Side-chain swaps in a nanobody against a plasmid stabilization system protein

The target was a plasmid stabilization system protein from Verrucomicrobiota.

Target sequence: MIRELLRSDYFAADFEIAYAWYWRTAGESIARRYLEAVIRSVESLQRIPGQGRPRYFSHPELADIRSWRVAPPFDAHLVFYRCSENAVLLFRLLHGRRNLPSRLLEPPSAD

Starting nanobody, numbered sequentially along the chain: QVQLQESGGGLVQAGGSLRLSCTTSGILSIPVFSSWFRQAPGEEREFVGAILDIVGLTDYADSVKGRFTISRDNAKNTFYLQMNSLKTEDTAVYYCARTKGPWEQERAAVWGQGTQVTVSS

A model of the two together, with the target as the first chain:
């Protein structure tokens, strides 16, 4: 019943870039709250992986992907993930909704 | 399974410097933080500092800011604690840790066995 929670290297980089951005721009306290919100959100997906919104991007590498908003007030961040038979795979963590197919396929960037 | 090994501990005079190393073996599926903790006799284990593996952002306890520096060498699977301007109150067993996520630094997924640092006056 309990699925393993896995993440890609891209997800790890996405998270670290966002965490460092909050640290630089808003300070440690806000960065830690972002961290906690991400944890709560991905633990919720581990329990109920079907709750995320199915996404229907045409690119073949983006098949079977779902999205889930990070908990408020960080809900502009989307977790992109897949479910397998025994795992929830965290694929990307992206801010905002523009140009998602290309951004999902490109390497993480701090810009 | 991930294993951690500290090295570089020892006896040093106050005002001196010491460099600790933490070498990892095995593969973590979700490594986020590489951290140092310490524990003096009769005290609780306390956070010293941490580094993010990818972007290299560091965080330190107030008691060591400006004196201690964490760095990493991902090609050698090793991260370091450079301790400068050591004080007698820095005397402790130092532990390295890796977390399975950014959940909590005190709840590390893997701990080293510890290395003793003794600062004499």
């Amino acid at each position: 019943m309990i699925r393993e929670l896995l993440r890609s290297d891209y997800f790890a980089a996405d998270f670290e870039i966002a965490y460092a951005w909050y640290w630089r721009t808003a300070g440690e306290s806000i960065a830690r709250r972002y961290l906690e919100a991400v944890i709560r959100s991905v633990e919720s997906l581990q329990r109920i992986p079907g709750q995320g919104r199915p996404r229907y991007f045409s690119h073949p590498e983006l098949a079977d992907i779902r999205s889930w908003r990070v908990a408020p007030p960080f809900d502009a961040h989307l977790v992109f993930y897949r479910c397998s038979e025994n795992a929830v795979l965290l694929f990307r963590l992206l801010h905002g909704r523009r140009n998602l197919p290309s951004r999902l396929l490109e390497p993480p960037s701090a810009d | 399974q991930v294993q951690l090994q500290e090295s570089g501990g020892g006896l040093v005079q106050a005002g001196g410097s010491l460099r600790l190393s933490c070498t990892t073996s095995g593969i973590l599926s979700i490594p986020v933080f590489s951290s140092w903790f310490r524990q003096a006799p009769g005290e609780e284990r306390e956070f010293v500092g941490a580094i993010l593996d990818i972007v290299g952002l560091t965080d330190y306890a107030d008691s060591v800011k400006g004196r201690f520096t964490i760095s990493r060498d991902n090609a050698k699977n090793t991260f370091y604690l450079q301790m400068n301007s050591l004080k007698t109150e820095d005397t402790a067993v130092y532990y390295c840790a890796r977390t399975k996520g950014p959940w909590e630094q005190e709840r590390a997924a893997v701990w080293g066995q510890g290395t003793q640092v003794t600062v004499s006056s």

All structures and binding changes described here came from computational prediction, and none was observed experimentally.

The first variant carried Trp103Met + Glu104Arg in CDR3, where Trp103 had grazed target Leu35 and Glu104 had made no lasting contact. Predicted binding was improved, and this variant became the parent sequence, the basis for further swaps and comparisons. Met103 lightly touched target Tyr19, while Arg104 found no stable partner. These sparse contacts did not explain the gain, and neither swap could be credited alone.

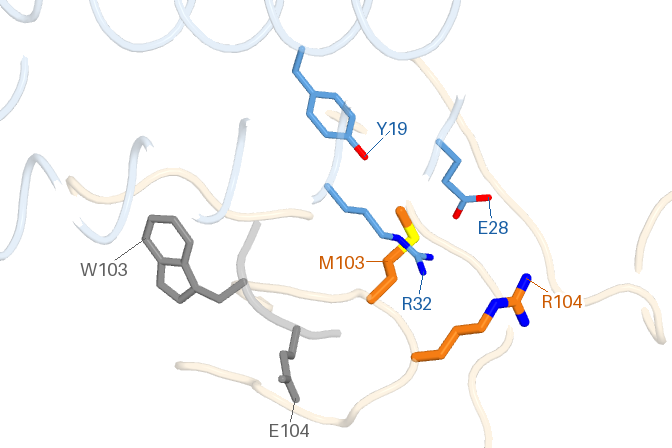
Trp103Met + Glu104Arg is shown with target Tyr19, Glu28 and Arg32, with old side chains in gray, new ones in orange and target residues in blue. Only one of the repeated predictions is pictured each time, with dashes for its possible hydrogen bonds; the text follows the consensus of the predictions, so the two can differ.

Leu52Val + Arg104Tyr altered a CDR2 leucine that rested against target Glu16 and Tyr19, along with the unengaged arginine. The pair was predicted to be highly damaging, and no reliable binding arrangement emerged. The shorter valine may have failed to reach the target helix, although a cost from Tyr104 could not be excluded.

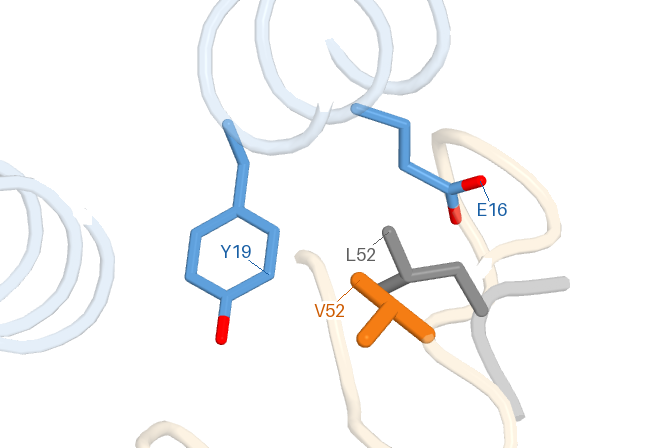
Leu52Val is shown beside target Glu16 and Tyr19.

Asp59Asn removed a negative charge in CDR2 that lay near the similarly charged target Glu28. Predicted binding was sharply reduced, and the nanobody could not be placed with confidence. Relief of repulsion would have suggested the opposite. In the starting design, Asp59 had contacted target Trp23 and formed a salt bridge with target Arg32, so its charge may have mattered, but the contacts of the parent sequence did not establish this.

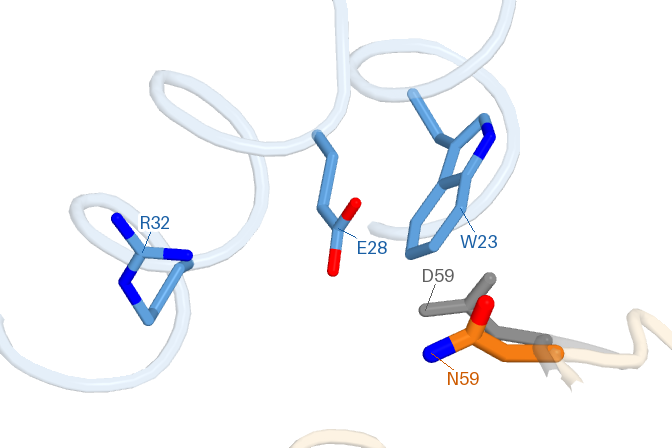
Asp59Asn is shown with target Trp23, Glu28 and Arg32.

In Ile30Val + Arg104Ser, the replaced CDR1 isoleucine had brushed target Leu5, Val42 and Glu43, and the arginine had no steady partner. This variant was predicted to be strongly deleterious. Val30 still skimmed target Leu5 and Val42, and Ser104 remained unengaged. Less hydrophobic bulk or the lost positive charge might have contributed, but the small change in contacts did not account for so large an effect.

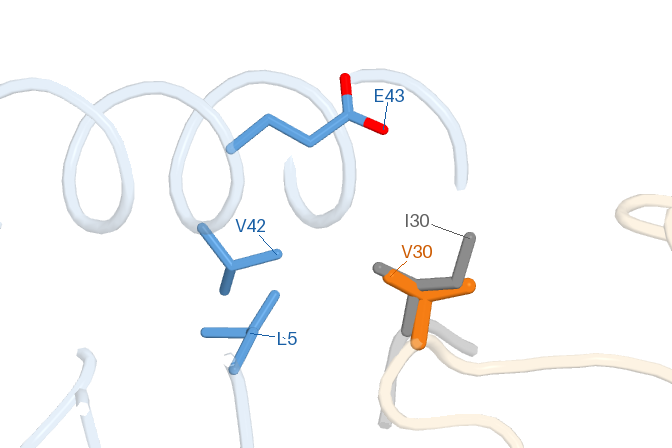
Ile30Val is shown near target Leu5, Val42 and Glu43.

Val55Trp enlarged a CDR2 residue that lay against target Glu16 and Ile17 and made a backbone hydrogen bond to the former. Predicted binding was reduced. The nanobody adopted a different pose, in which Trp55 contacted target Arg7, Phe11, Phe15 and Val42 and made a backbone hydrogen bond to that arginine. The indole was probably too large for the original site, and its new contacts apparently did not compensate.

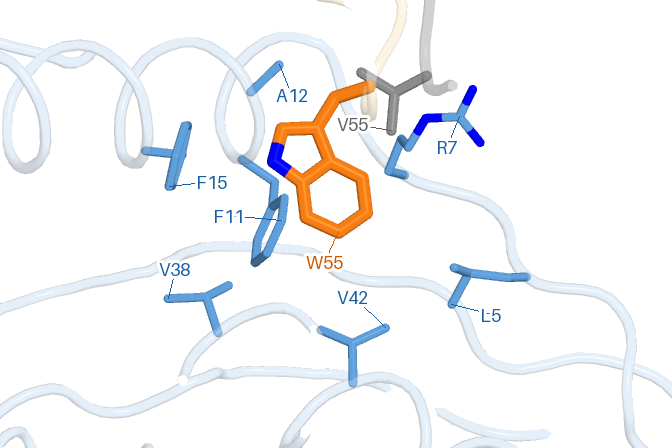
Val55Trp is shown among target residues including Arg7, Phe11, Phe15 and Val42.

Ser29Met + Phe33Tyr changed two CDR1 residues. Ser29 had lain along target strand residues Leu5, Leu6 and Arg7, hydrogen bonding to the Leu5 backbone, while Phe33 had pressed against target Tyr19 and Leu35. The combination was predicted to be severely damaging and gave no credible pose. Methionine lacked the hydroxyl for that bond, and tyrosine added one at a largely hydrophobic site, so either swap could have been responsible.

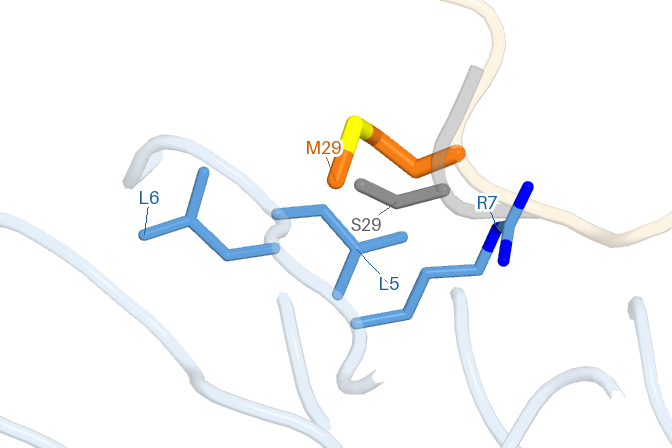
Ser29Met is shown alongside target Leu5, Leu6 and Arg7.

Met103Leu replaced the CDR3 methionine that lightly touched target Tyr19. The swap was predicted to be deleterious. Leu103 made only a glancing contact with target Glu43, suggesting that the flexible, unbranched methionine was easier to fit near target Tyr19 than a branched residue of similar size.

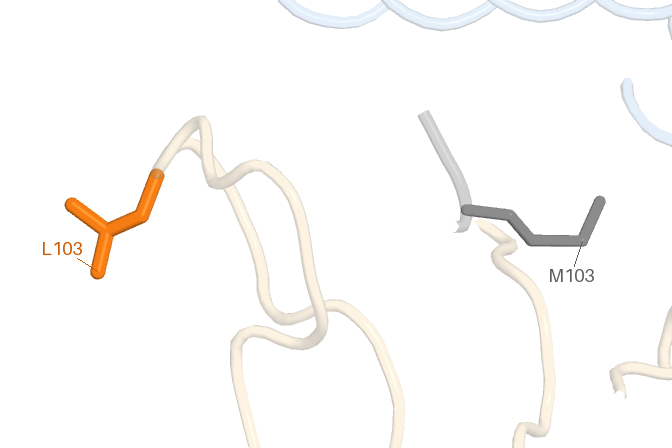
Met103Leu is shown with no target residue close enough to be drawn.

Phe33Ile exchanged the aromatic ring lying against target Tyr19 and Leu35 for a smaller aliphatic group. This was predicted to be advantageous, and the variant became the parent sequence. Ile33 retained both partners. Elsewhere, nanobody Lys100 gained contact with target Ile39, and nanobody Leu57 lost contact with target Tyr19. A more compact hydrophobic residue may have let the neighboring loops settle better against the helices.

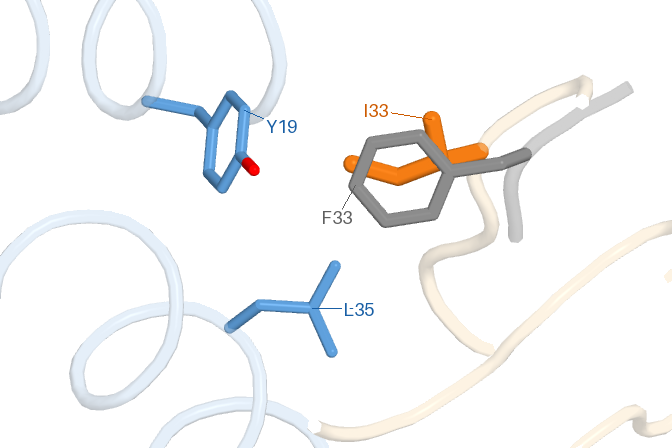
Phe33Ile is shown with target Tyr19 and Leu35.

Leu52Lys introduced a charge where the leucine now contacted target Glu16, Tyr19 and Ala20. Predicted binding was greatly reduced, with no dependable placement of the nanobody. Despite the nearby glutamate, the site probably required nonpolar packing, and partly burying a charged amine would have been costly. A need for leucine's size and hydrophobicity was also consistent with the earlier valine variant.

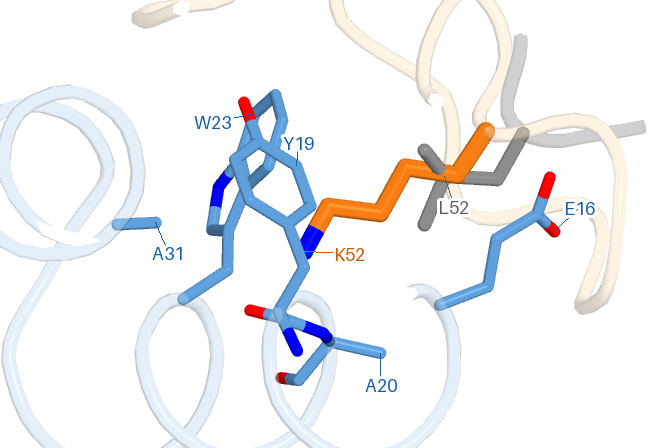
Leu52Lys is shown with target Glu16, Tyr19, Ala20, Trp23 and Ala31.

Leu28Tyr + Pro31Leu modified CDR1, where Leu28 had only grazed target Arg7 but Pro31 had nestled against target Phe15, Val38 and Ile39. The pair was predicted to be highly deleterious, leaving the complex without a well-defined pose. Loss of the proline's fit on this hydrophobic patch seemed the likelier cause, though the swaps were not tested separately.

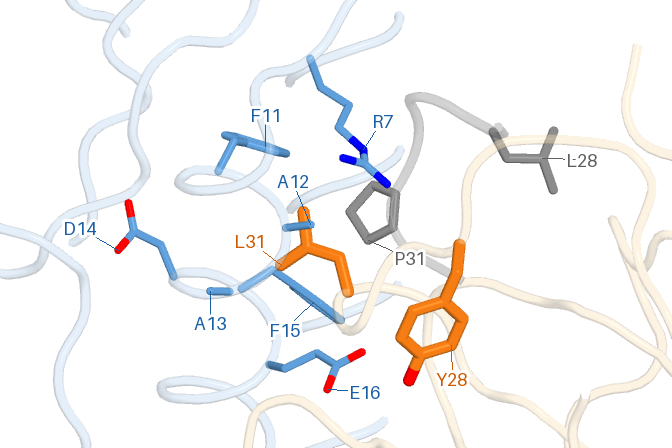
Leu28Tyr + Pro31Leu is shown with target residues including Arg7, Phe11 and Phe15.

Pro102Gly replaced a CDR3 proline that had no persistent contact with the target. Predicted binding was greatly improved, and the swap was carried into the parent sequence. Gly102 itself only brushed target Tyr19, Arg32 and Leu35. However, nanobody Met103 gained a backbone hydrogen bond to target Tyr19, while nanobody Gln105 and Ile30 came to rest against target Arg32 and Ile39, respectively. Glycine's backbone freedom probably allowed a loop shape that the proline ring had prevented.

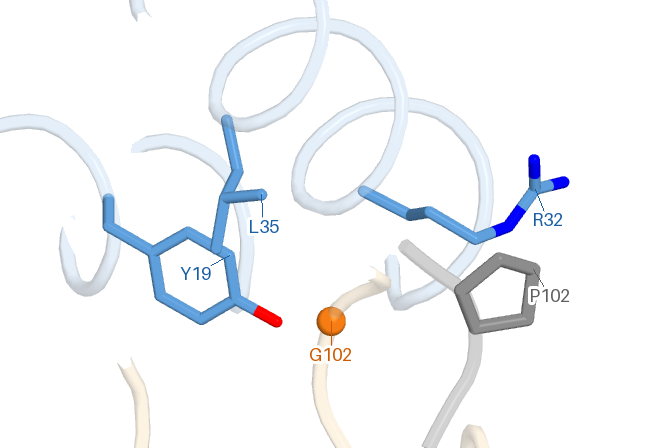
Pro102Gly is shown near target Tyr19, Arg32 and Leu35.

Val55Leu + Gly101Val added bulk to two loops. Val55 had contacted target Ile17 and Glu16, with a backbone hydrogen bond to the latter, and Gly101 had skimmed target Arg32, Leu35 and Glu36. The variant was predicted to be very damaging, and no trustworthy pose was found. Crowding at position 55 would have agreed with the tryptophan result, but valine at 101 could equally have obstructed CDR3.

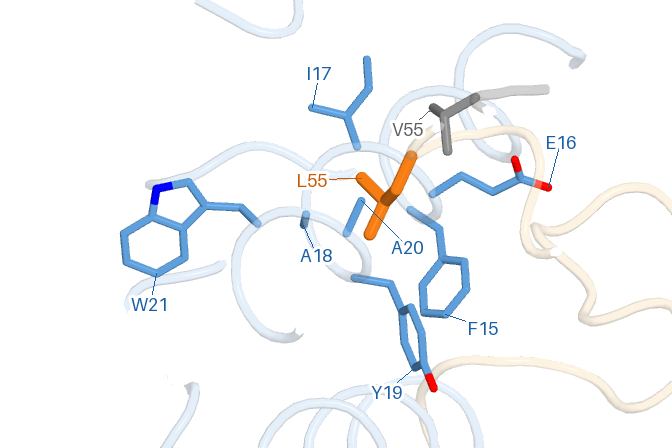
Val55Leu is shown beside the target segment from Phe15 to Trp21.

Ile54Val shortened a CDR2 residue that lay on target Ala12, Ala13 and Glu16 and made a backbone hydrogen bond to the glutamate. Predicted binding was essentially unchanged, and the parent sequence was kept. Val54 lost the contact with target Ala12 but preserved the rest, suggesting that the extra methyl group contributed little.

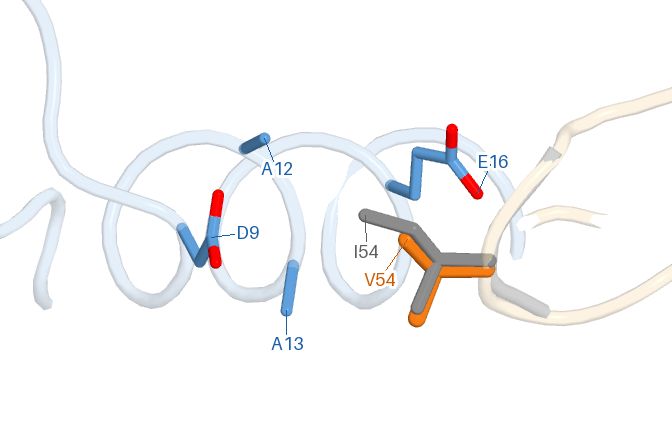
Ile54Val is shown with target Asp9, Ala12, Ala13 and Glu16.

Ile33Leu moved the branch point of the side chain touching target Tyr19 and Leu35. The swap was predicted to be neutral and was not carried forward. Leu33 kept only the contact with target Leu35, so moderate size and aliphatic character seemed to matter more here than exact shape.

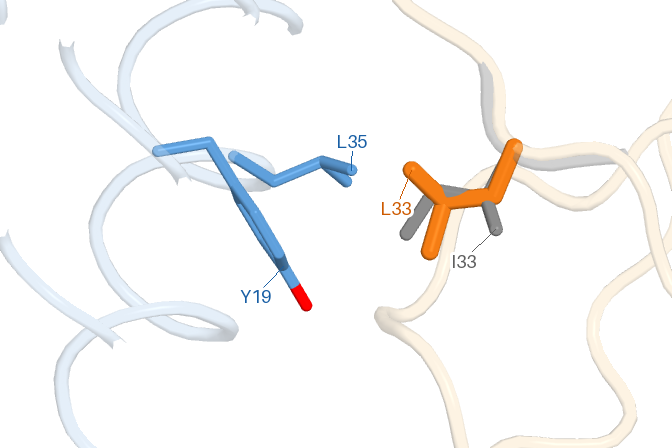
Ile33Leu is shown beside target Tyr19 and Leu35.

Ser29Lys + Gly102Pro replaced both the serine bonded to the backbone of target Leu5 and the glycine that brushed target Tyr19, Arg32 and Leu35. Predicted binding was drastically reduced, and the nanobody had no convincing pose. Restoring proline presumably undid the earlier gain in CDR3, and lysine may also have disrupted the strand contact, although its share remained unknown.

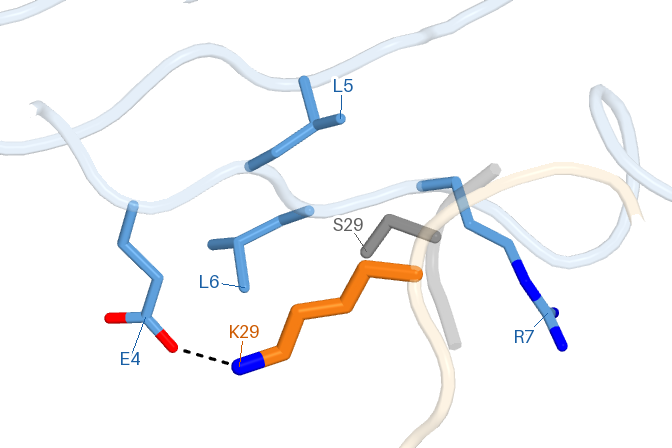
Ser29Lys is shown along target Glu4, Leu5, Leu6 and Arg7.

Ile27Leu + Pro31Gly changed a CDR1 isoleucine in marginal contact with target Arg7 and the proline seated on target Phe15, Val38 and Ile39. Together the swaps were predicted to be strongly damaging. The pose changed, leaving Leu27 without a stable partner and Gly31 just reaching target Gln46. As with the leucine variant at 31, the result suggested, without isolating it, a need for proline's compact, rigid ring.

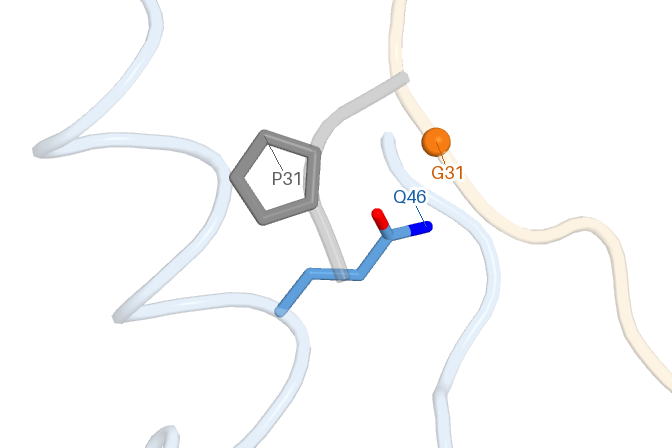
Pro31Gly is shown with target Gln46.

Ile54Arg placed a long, charged side chain where isoleucine had met target Ala12, Ala13 and Glu16. It was predicted to be tolerated, with no clear gain, and the parent sequence was retained. Arg54 preserved those contacts and the backbone hydrogen bond to target Glu16. It also formed a salt bridge with target Asp9 but approached target Arg7, so attraction and repulsion may have roughly canceled.

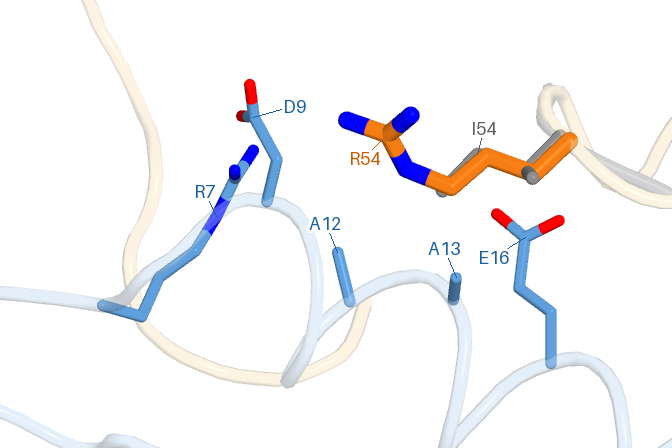
Ile54Arg is shown with target Arg7, Asp9, Ala12, Ala13 and Glu16.

The best design overall carried Phe33Ile + Pro102Gly + Trp103Met + Glu104Arg, and its predicted binding was greatly improved over the starting nanobody, with a confidently modeled interface.

Final sequence: QVQLQESGGGLVQAGGSLRLSCTTSGILSIPVISSWFRQAPGEEREFVGAILDIVGLTDYADSVKGRFTISRDNAKNTFYLQMNSLKTEDTAVYYCARTKGGMRQERAAVWGQGTQVTVSS

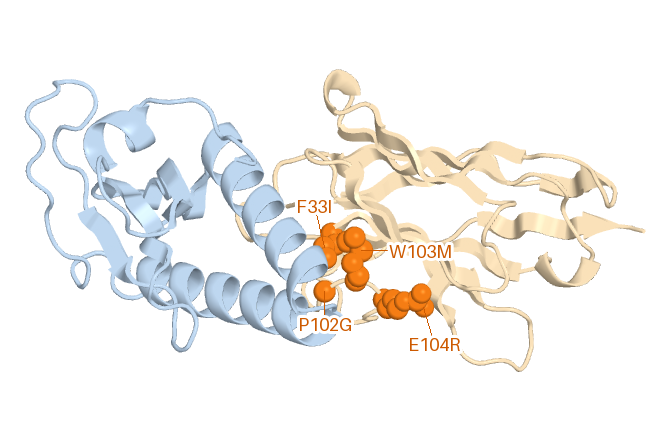
The whole final complex is shown with the target in pale blue, the nanobody in pale orange and the side chains that differ from the start as orange spheres.

Taken together, the predictions favored a binder that covered the target helices with moderately sized hydrophobic residues and held the target strand through a small hydrogen-bonding residue. In CDR1, this meant Ser29 at the backbone of target Leu5, Ile30 on target Ile39, Pro31 on target Phe15, Val38 and Ile39, and isoleucine or leucine at 33 against target Leu35. In CDR2, Leu52 and Val55 fitted around target Glu16, which received backbone hydrogen bonds from nanobody residues 53 to 55, while the side chain at 54 could vary. Nanobody Leu57 and Asp59 covered target Trp23. In CDR3, a flexible Gly102 was favored, with Met103 against target Tyr19 and Trp23 and Gln105 against target Arg32.

The predictions disfavored lysine at 52, a bulky ring at 55, a neutral amide at 59, proline at 102 and leucine at 103. Variants that replaced Ser29, Ile30, Pro31, Gly101 or Arg104 also had much weaker predicted binding, although that evidence came only from paired swaps.